Researcher: What singles out this site is a leucine, sitting in a loop just past an exposed strand of a RiboL-PSP-HEPN domain-containing protein from Gammaproteobacteria.
Target sequence: MRKISLPATNTVSISIPLDGSTEADENGEVHLGAIGSDEISMLDSARENGMHIIWSTVCLEKKLEDTITDFFFGKTNYPTSRRNVFVNEVLQSSSFQFSFKKSLISTIIKETGVLKGKESSKLQGFLKKIMTWRNAFAHGTLKFDTKGGVLLSYFSGGHQKIVLNEEFWDEVENVFKKCTDYVDKIDSTL
The binder is a 65-residue minibinder.
Starting binder sequence: GEVETITLKSGKRIKVNLFRDGKYVHAQATLNFNDYSPAELTELRQKMYEAGLAYQARVRAALAQ

The two are predicted to dock like this:
Amino acid sequence: MRKISLPATNTVSISIPLDGSTEADENGEVHLGAIGSDEISMLDSARENGMHIIWSTVCLEKKLEDTITDFFFGKTNYPTSRRNVFVNEVLQSSSFQFSFKKSLISTIIKETGVLKGKESSKLQGFLKKIMTWRNAFAHGTLKFDTKGGVLLSYFSGGHQKIVLNEEFWDEVENVFKKCTDYVDKIDSTL
Amino acid sequence: GEVETITLKSGKRIKVNLFRDGKYVHAQATLNFNDYSPAELTELRQKMYEAGLAYQARVRAALAQ
Repeated sequence: MRKISLPATNTVSISIPLDGSTEADENGEVHLGAIGSDEISMLDSARENGMHIIWSTVCLEKKLEDTITDFFFGKTNYPTSRRNVFVNEVLQSSSFQFSFKKSLISTIIKETGVLKGKESSKLQGFLKKIMTWRNAFAHGTLKFDTKGGVLLSYFSGGHQKIVLNEEFWDEVENVFKKCTDYVDKIDSTL
Repeated sequence: GEVETITLKSGKRIKVNLFRDGKYVHAQATLNFNDYSPAELTELRQKMYEAGLAYQARVRAALAQ
């Protein structure tokens, strides 16, 4: 398969405290430390992880669609015409947004009793976080700040920032894993 | 704020925005990273830092008056 090369537009930002000065070495020279190839690599990794978040959200949305479909039509290896119409014309319609699938999952949990109350609330919270992250990476701008490291800036009811540190990436991995496990548990009981 | 054009050794030119935001001075550029080698991006960041320090000095001088 041919690898494609697409534009990789990013913003580089260097922040200097107005009241502070960078210490000079014994020769009076200011060193930027690891500014260079390491920072570029961090921006590239953050962009790649952002693409992974977007793709994993697409995969998760498909799992939600499968679970919703199984609830309404039952599980089958032989999809019916009505099942195919529901999936293609309703669930995959551009008007049937992720938030509606999130709401339907909440209703399915109530109808089936599969998850306890706190588990249902946790799943809704995880889905909300994933939605927020997907939108942030889809619409935001990656920045490198000499003080703050890699930042994702985006607009959502105001200017927002996410610090893309190891704690953040650990949370992303944890949330996607737990969310997927909950959805699989729901689907397995249908 | 100010705009400064940085010229790399390769001859490529990048516009850098210099501005104050509260307690900080910022040097900021938006560019297509695929148009630059890693060495060029390292050079750019060094020159942006130097421009930022020069701007910081100008802002500090203006505030002292």
That leucine is the target's L18. What surrounds it?

Modeller: In the starting model, binder R20, Q56, V59 and R60 all rest on it. Next to it, binder strand 24–31 pairs with target strand 10–17 through backbone H-bonds, and the binder's first helix lies over target I14, I16 and the 32–36 loop. Structures and rankings alike are computed; no experiment stands behind them.

Researcher: The first design combines F33L, Y49E and R60E. Binder F33 covers target N10, V12 and L43, and its backbone H-bonds with A8. Y49 lies on I14, I16 and L32. R60 touches L18 and H-bonds to the backbone of L18 and D19. What happens?

Modeller: Predicted binding is weaker, so the starting design stays the incumbent. The model finds no dependable placement, leaving no new contacts to read. A charged glutamate among I14, I16 and L32 is a plausible cost, but three mutations change together.

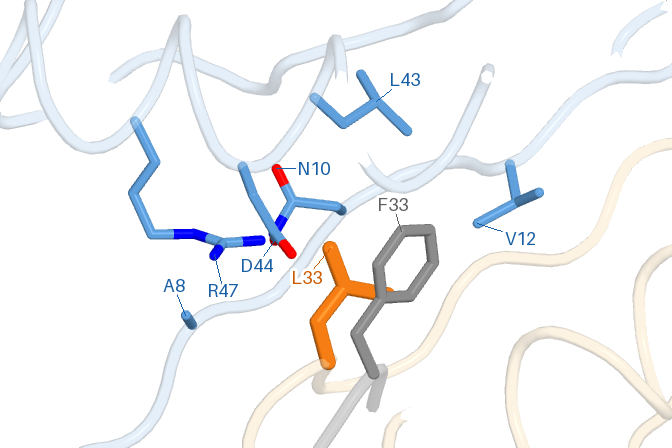
Binder F33L near target A8, N10, V12 and L43, with the old side chain gray, the new one orange and the target's residues blue. Only one of the repeated predictions is pictured each time, with dashes for its possible hydrogen bonds; a bond that most other predictions lack is treated as absent in the text.

Researcher: How about Q28E plus R45N? Binder Q28 touches target T11; R45 lies on V12 and I35 and forms a salt bridge with E39.

Modeller: There is no clear change in predicted binding, and the incumbent stays. E28 touches T11 and also S13. N45 keeps I35 but gives up V12 and the E39 salt bridge, as expected from a shorter, uncharged side chain. Gains and losses may roughly cancel.

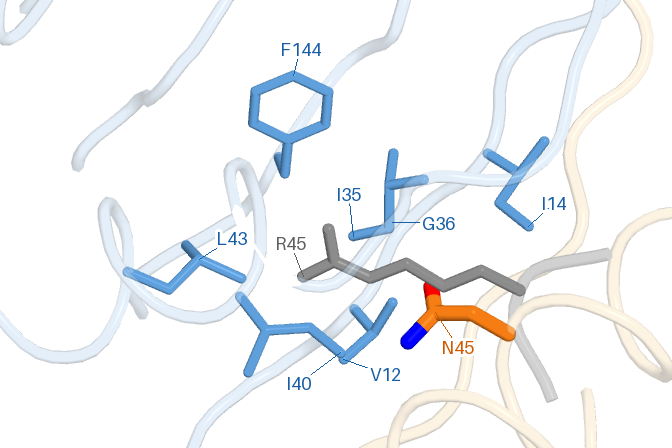
Binder R45N beside target V12, I35, G36 and I40.

Researcher: Another design has R20Y, V25I and R45I. Binder R20 rests on target L18, V25 offers only a backbone H-bond with I16, and R45 has the contacts just described. What is the effect?

Modeller: Predicted binding again comes out about level, and the incumbent stays. Y20 still covers L18, I25 adds side-chain contact with I16 and L18, and I45 keeps V12 and I35 without the salt bridge to E39. Extra nonpolar contact may be offset by lost polar contact, including R60's H-bond to the D19 backbone.

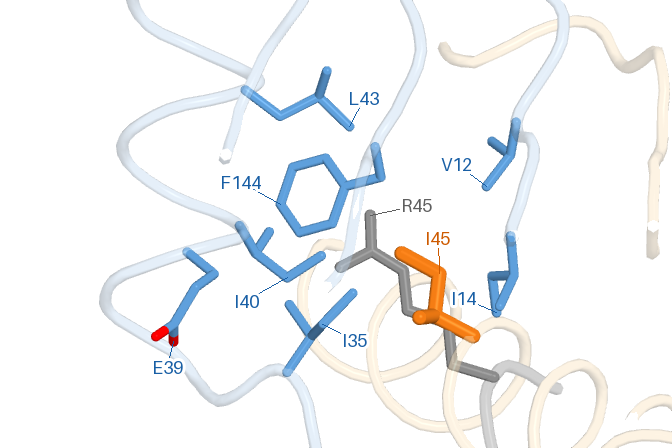
Binder R45I near target V12, I35, E39 and I40.

Researcher: What do Q28L, Y49W and R60G do together? Binder Q28 touches target T11, Y49 covers I14, I16 and L32, and R60 holds L18 and the neighbouring backbone.

Modeller: The predicted effect is negative, and the incumbent stays. No trustworthy arrangement emerges, so contacts can't be compared. Glycine has no side chain to replace R60's reach to L18, which may contribute, though nothing here isolates it.

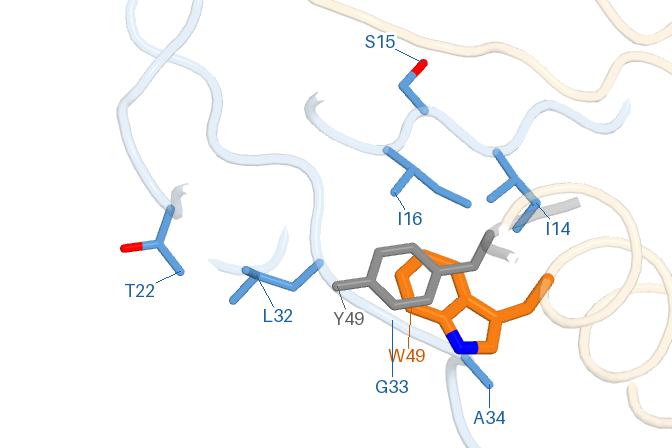
Binder Y49W near target I14, I16, L32 and G33.

Researcher: Now K23N, Q28E and L31N. Binder K23 and L31 make backbone H-bonds with target L18 and N10, and Q28 touches T11.

Modeller: Predicted binding is stronger. This design becomes the incumbent, carrying N23, E28 and N31 forward. Both backbone H-bonds survive. E28 reaches T11 and S13 and forms a salt bridge with target K143, a match of opposite charges that probably helps. Elsewhere, binder N34 gains an H-bond to D44, while N32 and F33 lose their H-bonds with A8. Credit among the three mutations stays open.

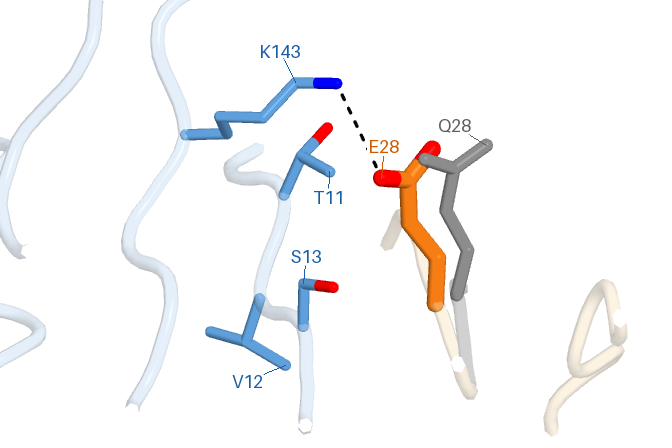
Binder Q28E facing target T11, S13 and K143.

Researcher: On that incumbent, N31V joins L41V. Binder N31 pairs with target N10 through its backbone, and L41 rests on G36.

Modeller: The predicted effect is strongly negative, and the incumbent stays. V31 keeps the backbone H-bond, but V41 has no lasting contact with the target; valine is shorter than leucine and may fall short. N34 also loses D44, even as the H-bonds with A8 return. The two mutations aren't separated.

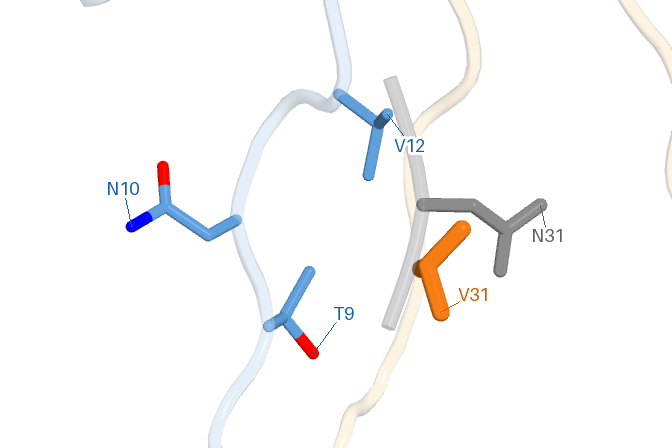
Binder N31V alongside target T9, N10 and V12.

Researcher: What about R20L, G22F and Y24F? Binder R20 rests on target L18, G22 only grazes it, and Y24 covers S15, I16, P17 and K147.

Modeller: Predicted binding is much weaker, and the incumbent stays. Yet L20 still meets L18, and F24 touches the same four residues as the tyrosine. F22 finds no stable partner, and R45 loses its H-bond to the G33 backbone. These contacts don't account for so large a drop.

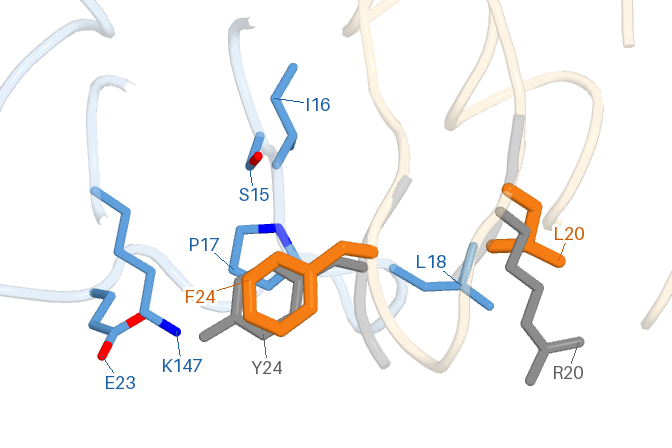
Binder R20L and Y24F near target S15, P17, L18 and K147.

Researcher: The next design pairs R45N with Q56R. In the incumbent, binder R45 lies on target I35 and H-bonds to the G33 backbone; Q56 touches L18 and H-bonds to the P17 backbone.

Modeller: The predicted effect is positive, and N45 and R56 join the incumbent. N45 touches A34 and I35 and H-bonds to the I35 backbone. R56 keeps its old contacts and adds I16, perhaps because arginine is longer. Binder L41 also gains S37 and I40. The two mutations can't be told apart.

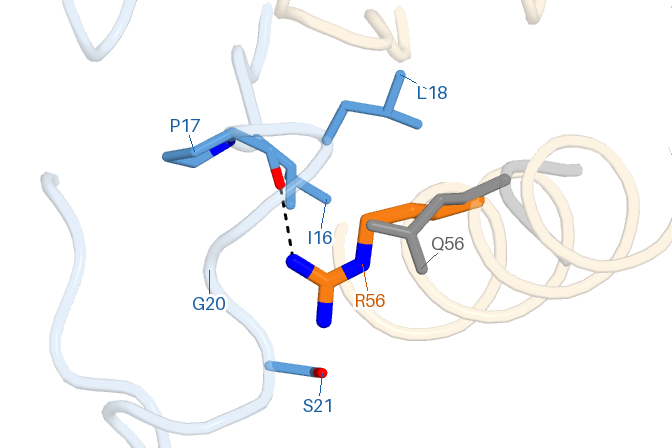
Binder Q56R near target I16, P17 and L18.

Researcher: Then T42A, L53W and R56H. Binder T42 has no lasting target contact, L53 sits on target I16, and R56 touches I16 and L18 and H-bonds to the P17 backbone.

Modeller: This one is predicted to bind more strongly, so A42, W53 and H56 are carried forward. A42 still touches nothing. W53 spans I16 and L32, and H56 adds an H-bond to the L18 backbone. Tryptophan's larger nonpolar surface is a likely contributor, but the mutations arrive together.

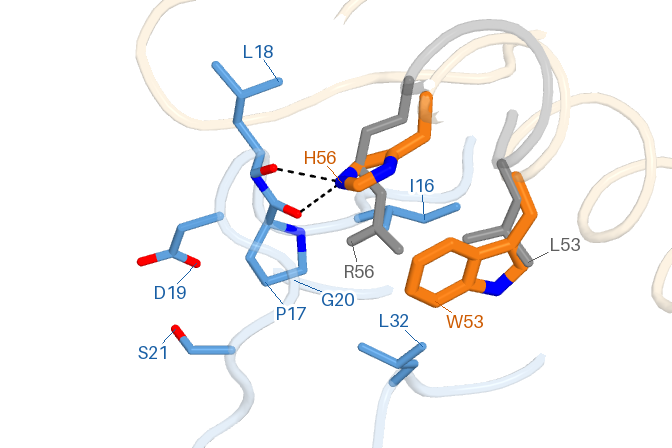
Binder L53W and R56H near target I16, P17, L18 and L32.

Researcher: How does F33T with N34Y fare? Binder F33 now covers target N10, V12 and I40, and N34 H-bonds to N10 and D44.

Modeller: Predicted binding is much weaker, and the incumbent stays. T33 merely brushes A8 and T9, Y34 has no lasting contact, and R20 lets go of L18. Threonine is probably too small to replace phenylalanine's nonpolar cover, though the loss of N34 is tangled up in the same result.

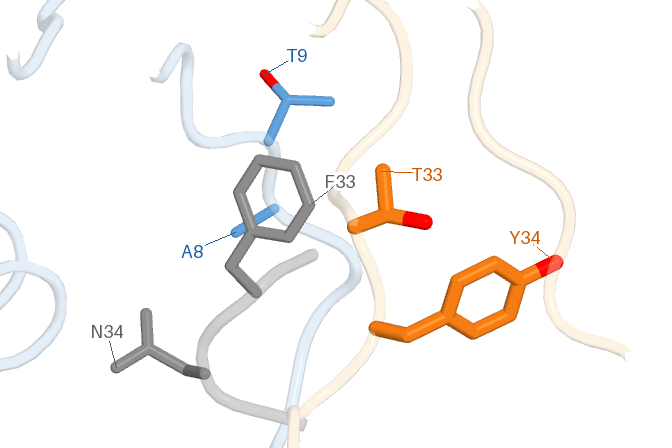
Binder F33T and N34Y near target A8 and T9, with the old binder laid onto the new pose.

Researcher: Consider E28R, L41M and Y49Q. Binder E28 touches target T11 and S13 and bridges to K143. L41 lies on G36, S37 and I40. Y49 covers I14, I16, L32 and G33, with H-bonds to the backbone of L32 and G33.

Modeller: The predicted effect is strongly negative, and the incumbent stays. R28 keeps T11 and H-bonds to S13, but its positive charge now sits near K143's, a likely penalty. M41 trades S37 for I35. Q49 keeps only I14 and the G33 backbone H-bond. Any of the three could matter.

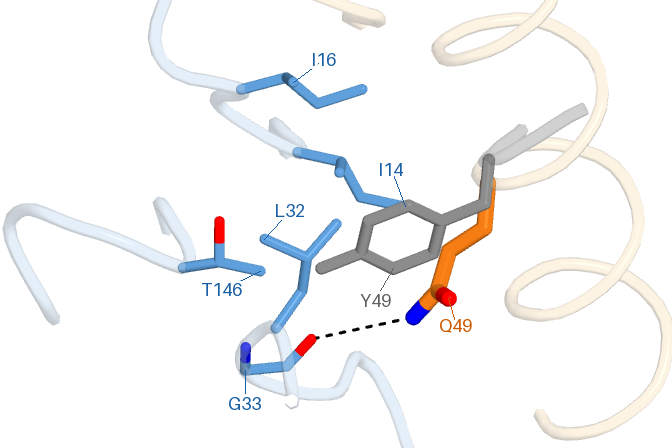
Binder Y49Q near target I14, I16, L32 and G33.

Researcher: Next, H26F, A27S and L41M. Binder H26 touches target S15 and H-bonds to it, A27 touches I14 and pairs with its backbone, and L41 again lies on G36, S37 and I40.

Modeller: Predicted binding is weaker, and the incumbent stays. F26 still touches S15 but can't replace the side-chain H-bond, a plausible cost. S27 keeps the backbone pairing without the side-chain contact, and M41 is left with I35 alone. The share of each is unknown.

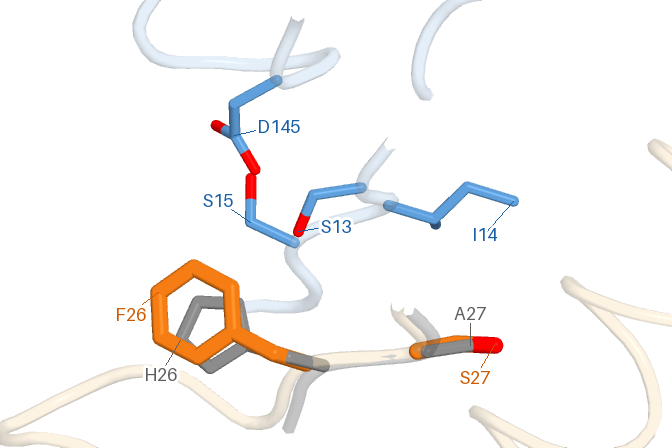
Binder H26F and A27S near target S13, I14, S15 and D145.

Researcher: What if H26W comes with A29P? Binder H26 has its S15 contacts, and A29 makes a backbone H-bond with target V12.

Modeller: Much weaker predicted binding, and the incumbent stays. The model can't place this binder with any confidence, so it offers no contacts to compare. Proline is poorly suited to backbone H-bonding within a strand, which may be the trouble, but H26W is not ruled out.

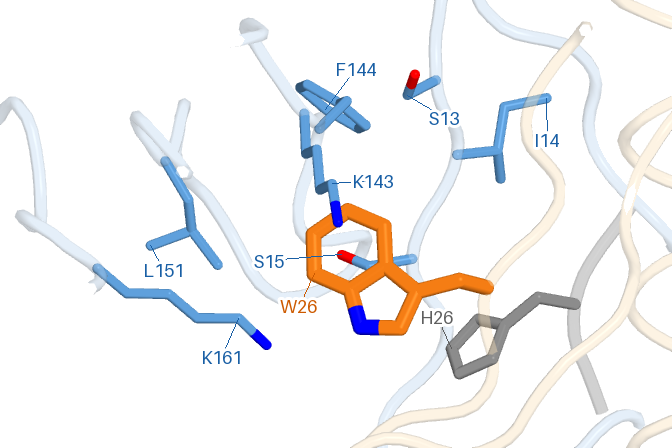
Binder H26W near target S13, I14, S15 and K143.

Researcher: And R20L, N31T and W53V? Binder R20 rests on target L18, N31 pairs with the N10 backbone, and W53 spans I16 and L32.

Modeller: The incumbent stays, because the predicted effect is strongly negative. L20 still meets L18 and T31 keeps its backbone H-bond. V53, however, touches T22 instead of I16 and L32; the smaller side chain probably gives up useful nonpolar cover. H26 and A27 also lose contacts, so the cause may be shared.

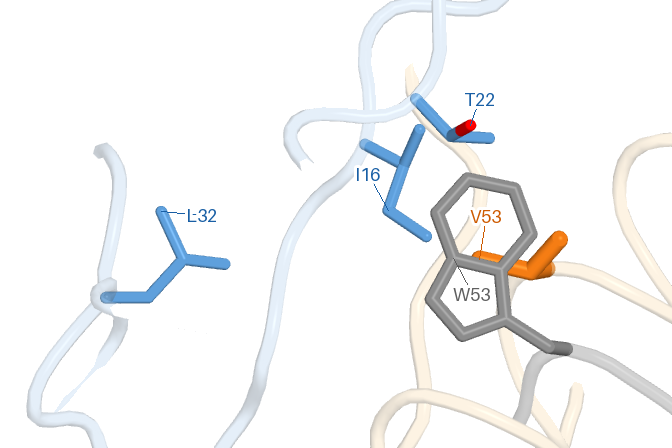
Binder W53V near target I16, T22 and L32.

Researcher: Take G22F, F33E and N34Y. Binder G22 grazes target L18, F33 covers N10, V12 and I40, and N34 H-bonds to N10 and D44.

Modeller: Predicted binding drops a long way, and the incumbent stays. F22 does no more than the glycine did, E33 skims A8, and Y34 has no lasting contact. A charged glutamate is a poor stand-in for phenylalanine beside V12 and I40, which may explain part of the loss.

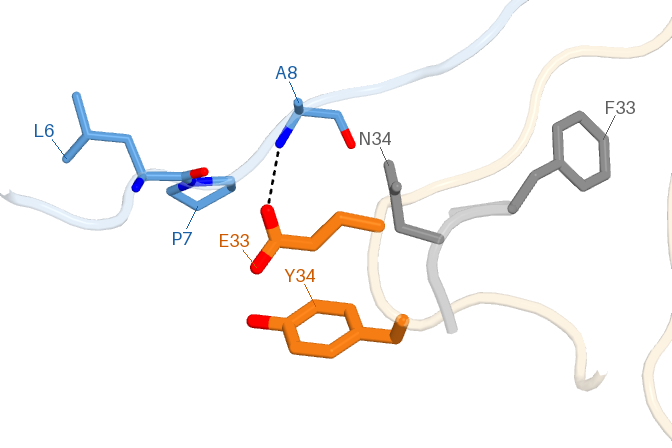
Binder F33E and N34Y near target L6, P7 and A8, with the old binder laid onto the new pose.

Researcher: Does Y24Q, F33S and L63I change the picture? Binder Y24 covers target S15, I16, P17 and K147, F33 has the contacts just listed, and L63 rests on L18.

Modeller: Much weaker again in prediction, and the incumbent stays. Q24 has only faint contact around S15–L18 and K147. S33 gains an H-bond to N10 but loses the nonpolar cover, and I63 still meets L18. Losing two aromatic side chains at once is the likeliest cost.

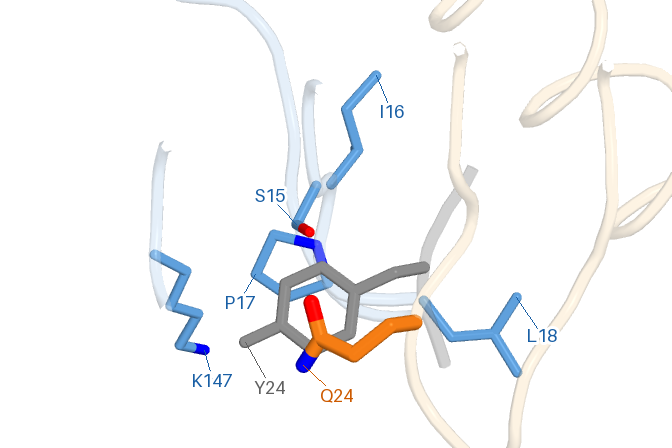
Binder Y24Q near target S15, I16, P17 and K147.

Researcher: V25A, N31I and L41V come next. Binder V25 and N31 pair with the backbone of target I16 and N10, and L41 lies on G36, S37 and I40.

Modeller: The predicted effect is strongly negative, and the incumbent stays. Both backbone H-bonds persist, but V41 only skims D44, and E28 loses its salt bridge to K143. Valine's shorter reach at position 41 fits the loss, without being isolated.

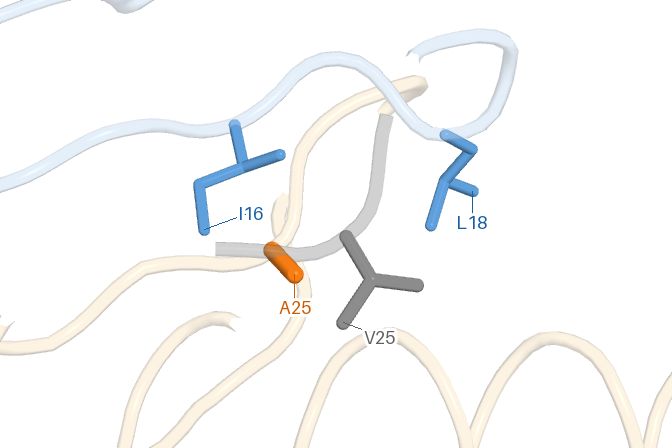
Binder V25A near target I16 and L18.

Researcher: What follows from H26V, A29L and G52K? Binder H26 touches and H-bonds to target S15, A29 pairs with the V12 backbone, and G52 skims I14 and I16.

Modeller: Predicted binding is much weaker, and the incumbent stays. V26 has only slight contact around S13–S15 and can't form the histidine's side-chain H-bond, a possible cause. L29 keeps its backbone H-bond and adds I35, and K52 lies on I16, yet R20 loses L18 and L41 loses G36.

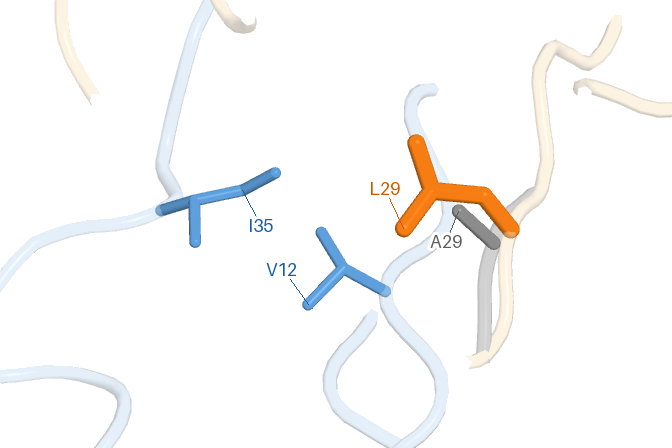
Binder A29L near target V12 and I35.

Researcher: Which design stands as the overall best?

Modeller: The one holding K23N, Q28E, L31N, T42A, R45N, L53W and Q56H, with predicted binding much stronger than the start.
Final binder sequence: GEVETITLKSGKRIKVNLFRDGNYVHAEATNNFNDYSPAELAELNQKMYEAGWAYHARVRAALAQ

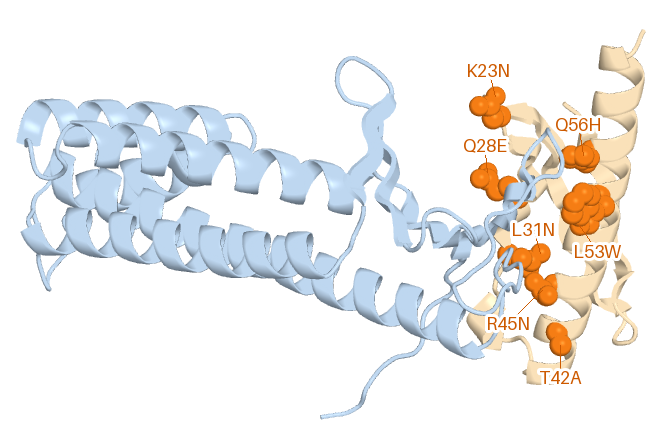
The whole final complex, target pale blue and binder pale orange, with the side chains that differ from the start as orange spheres.

Researcher: So what does this target want from a binder?

Modeller: The predictions favor a binder strand that pairs with target 10–17 through its backbone, so proline at binder 29 looks risky. Along that strand they favor tyrosine at 24, histidine at 26 for S15, and a negative charge at 28 for K143; leucine or arginine at 28 appears only in weaker designs. At 31, asparagine is in the best design, while valine, threonine and isoleucine all come with large losses.

At the strand's end, they favor phenylalanine at 33 against N10, V12 and I40, with asparagine at 34. Leucine, threonine, glutamate and serine at 33 all accompany weaker predictions.

On the helix, they favor leucine at 41, tyrosine at 49 and tryptophan at 53 to cover I14, I16, L32 and the 35–40 region. Valine or methionine at 41, and glutamate, tryptophan or glutamine at 49, appear only in losing designs. Position 45 is more forgiving. Around L18, histidine at 56 and arginine at 60 combine nonpolar contact with H-bonds to the target's backbone.

Researcher: How firm is that?

Modeller: Moderately at best. Every design changes at least two positions, so these are patterns across combinations, not proven effects of single residues. The predictions favor keeping the strand pairing, the aromatic cover and the charge match, and avoiding buried charge, shortened nonpolar side chains and positive charge near K143.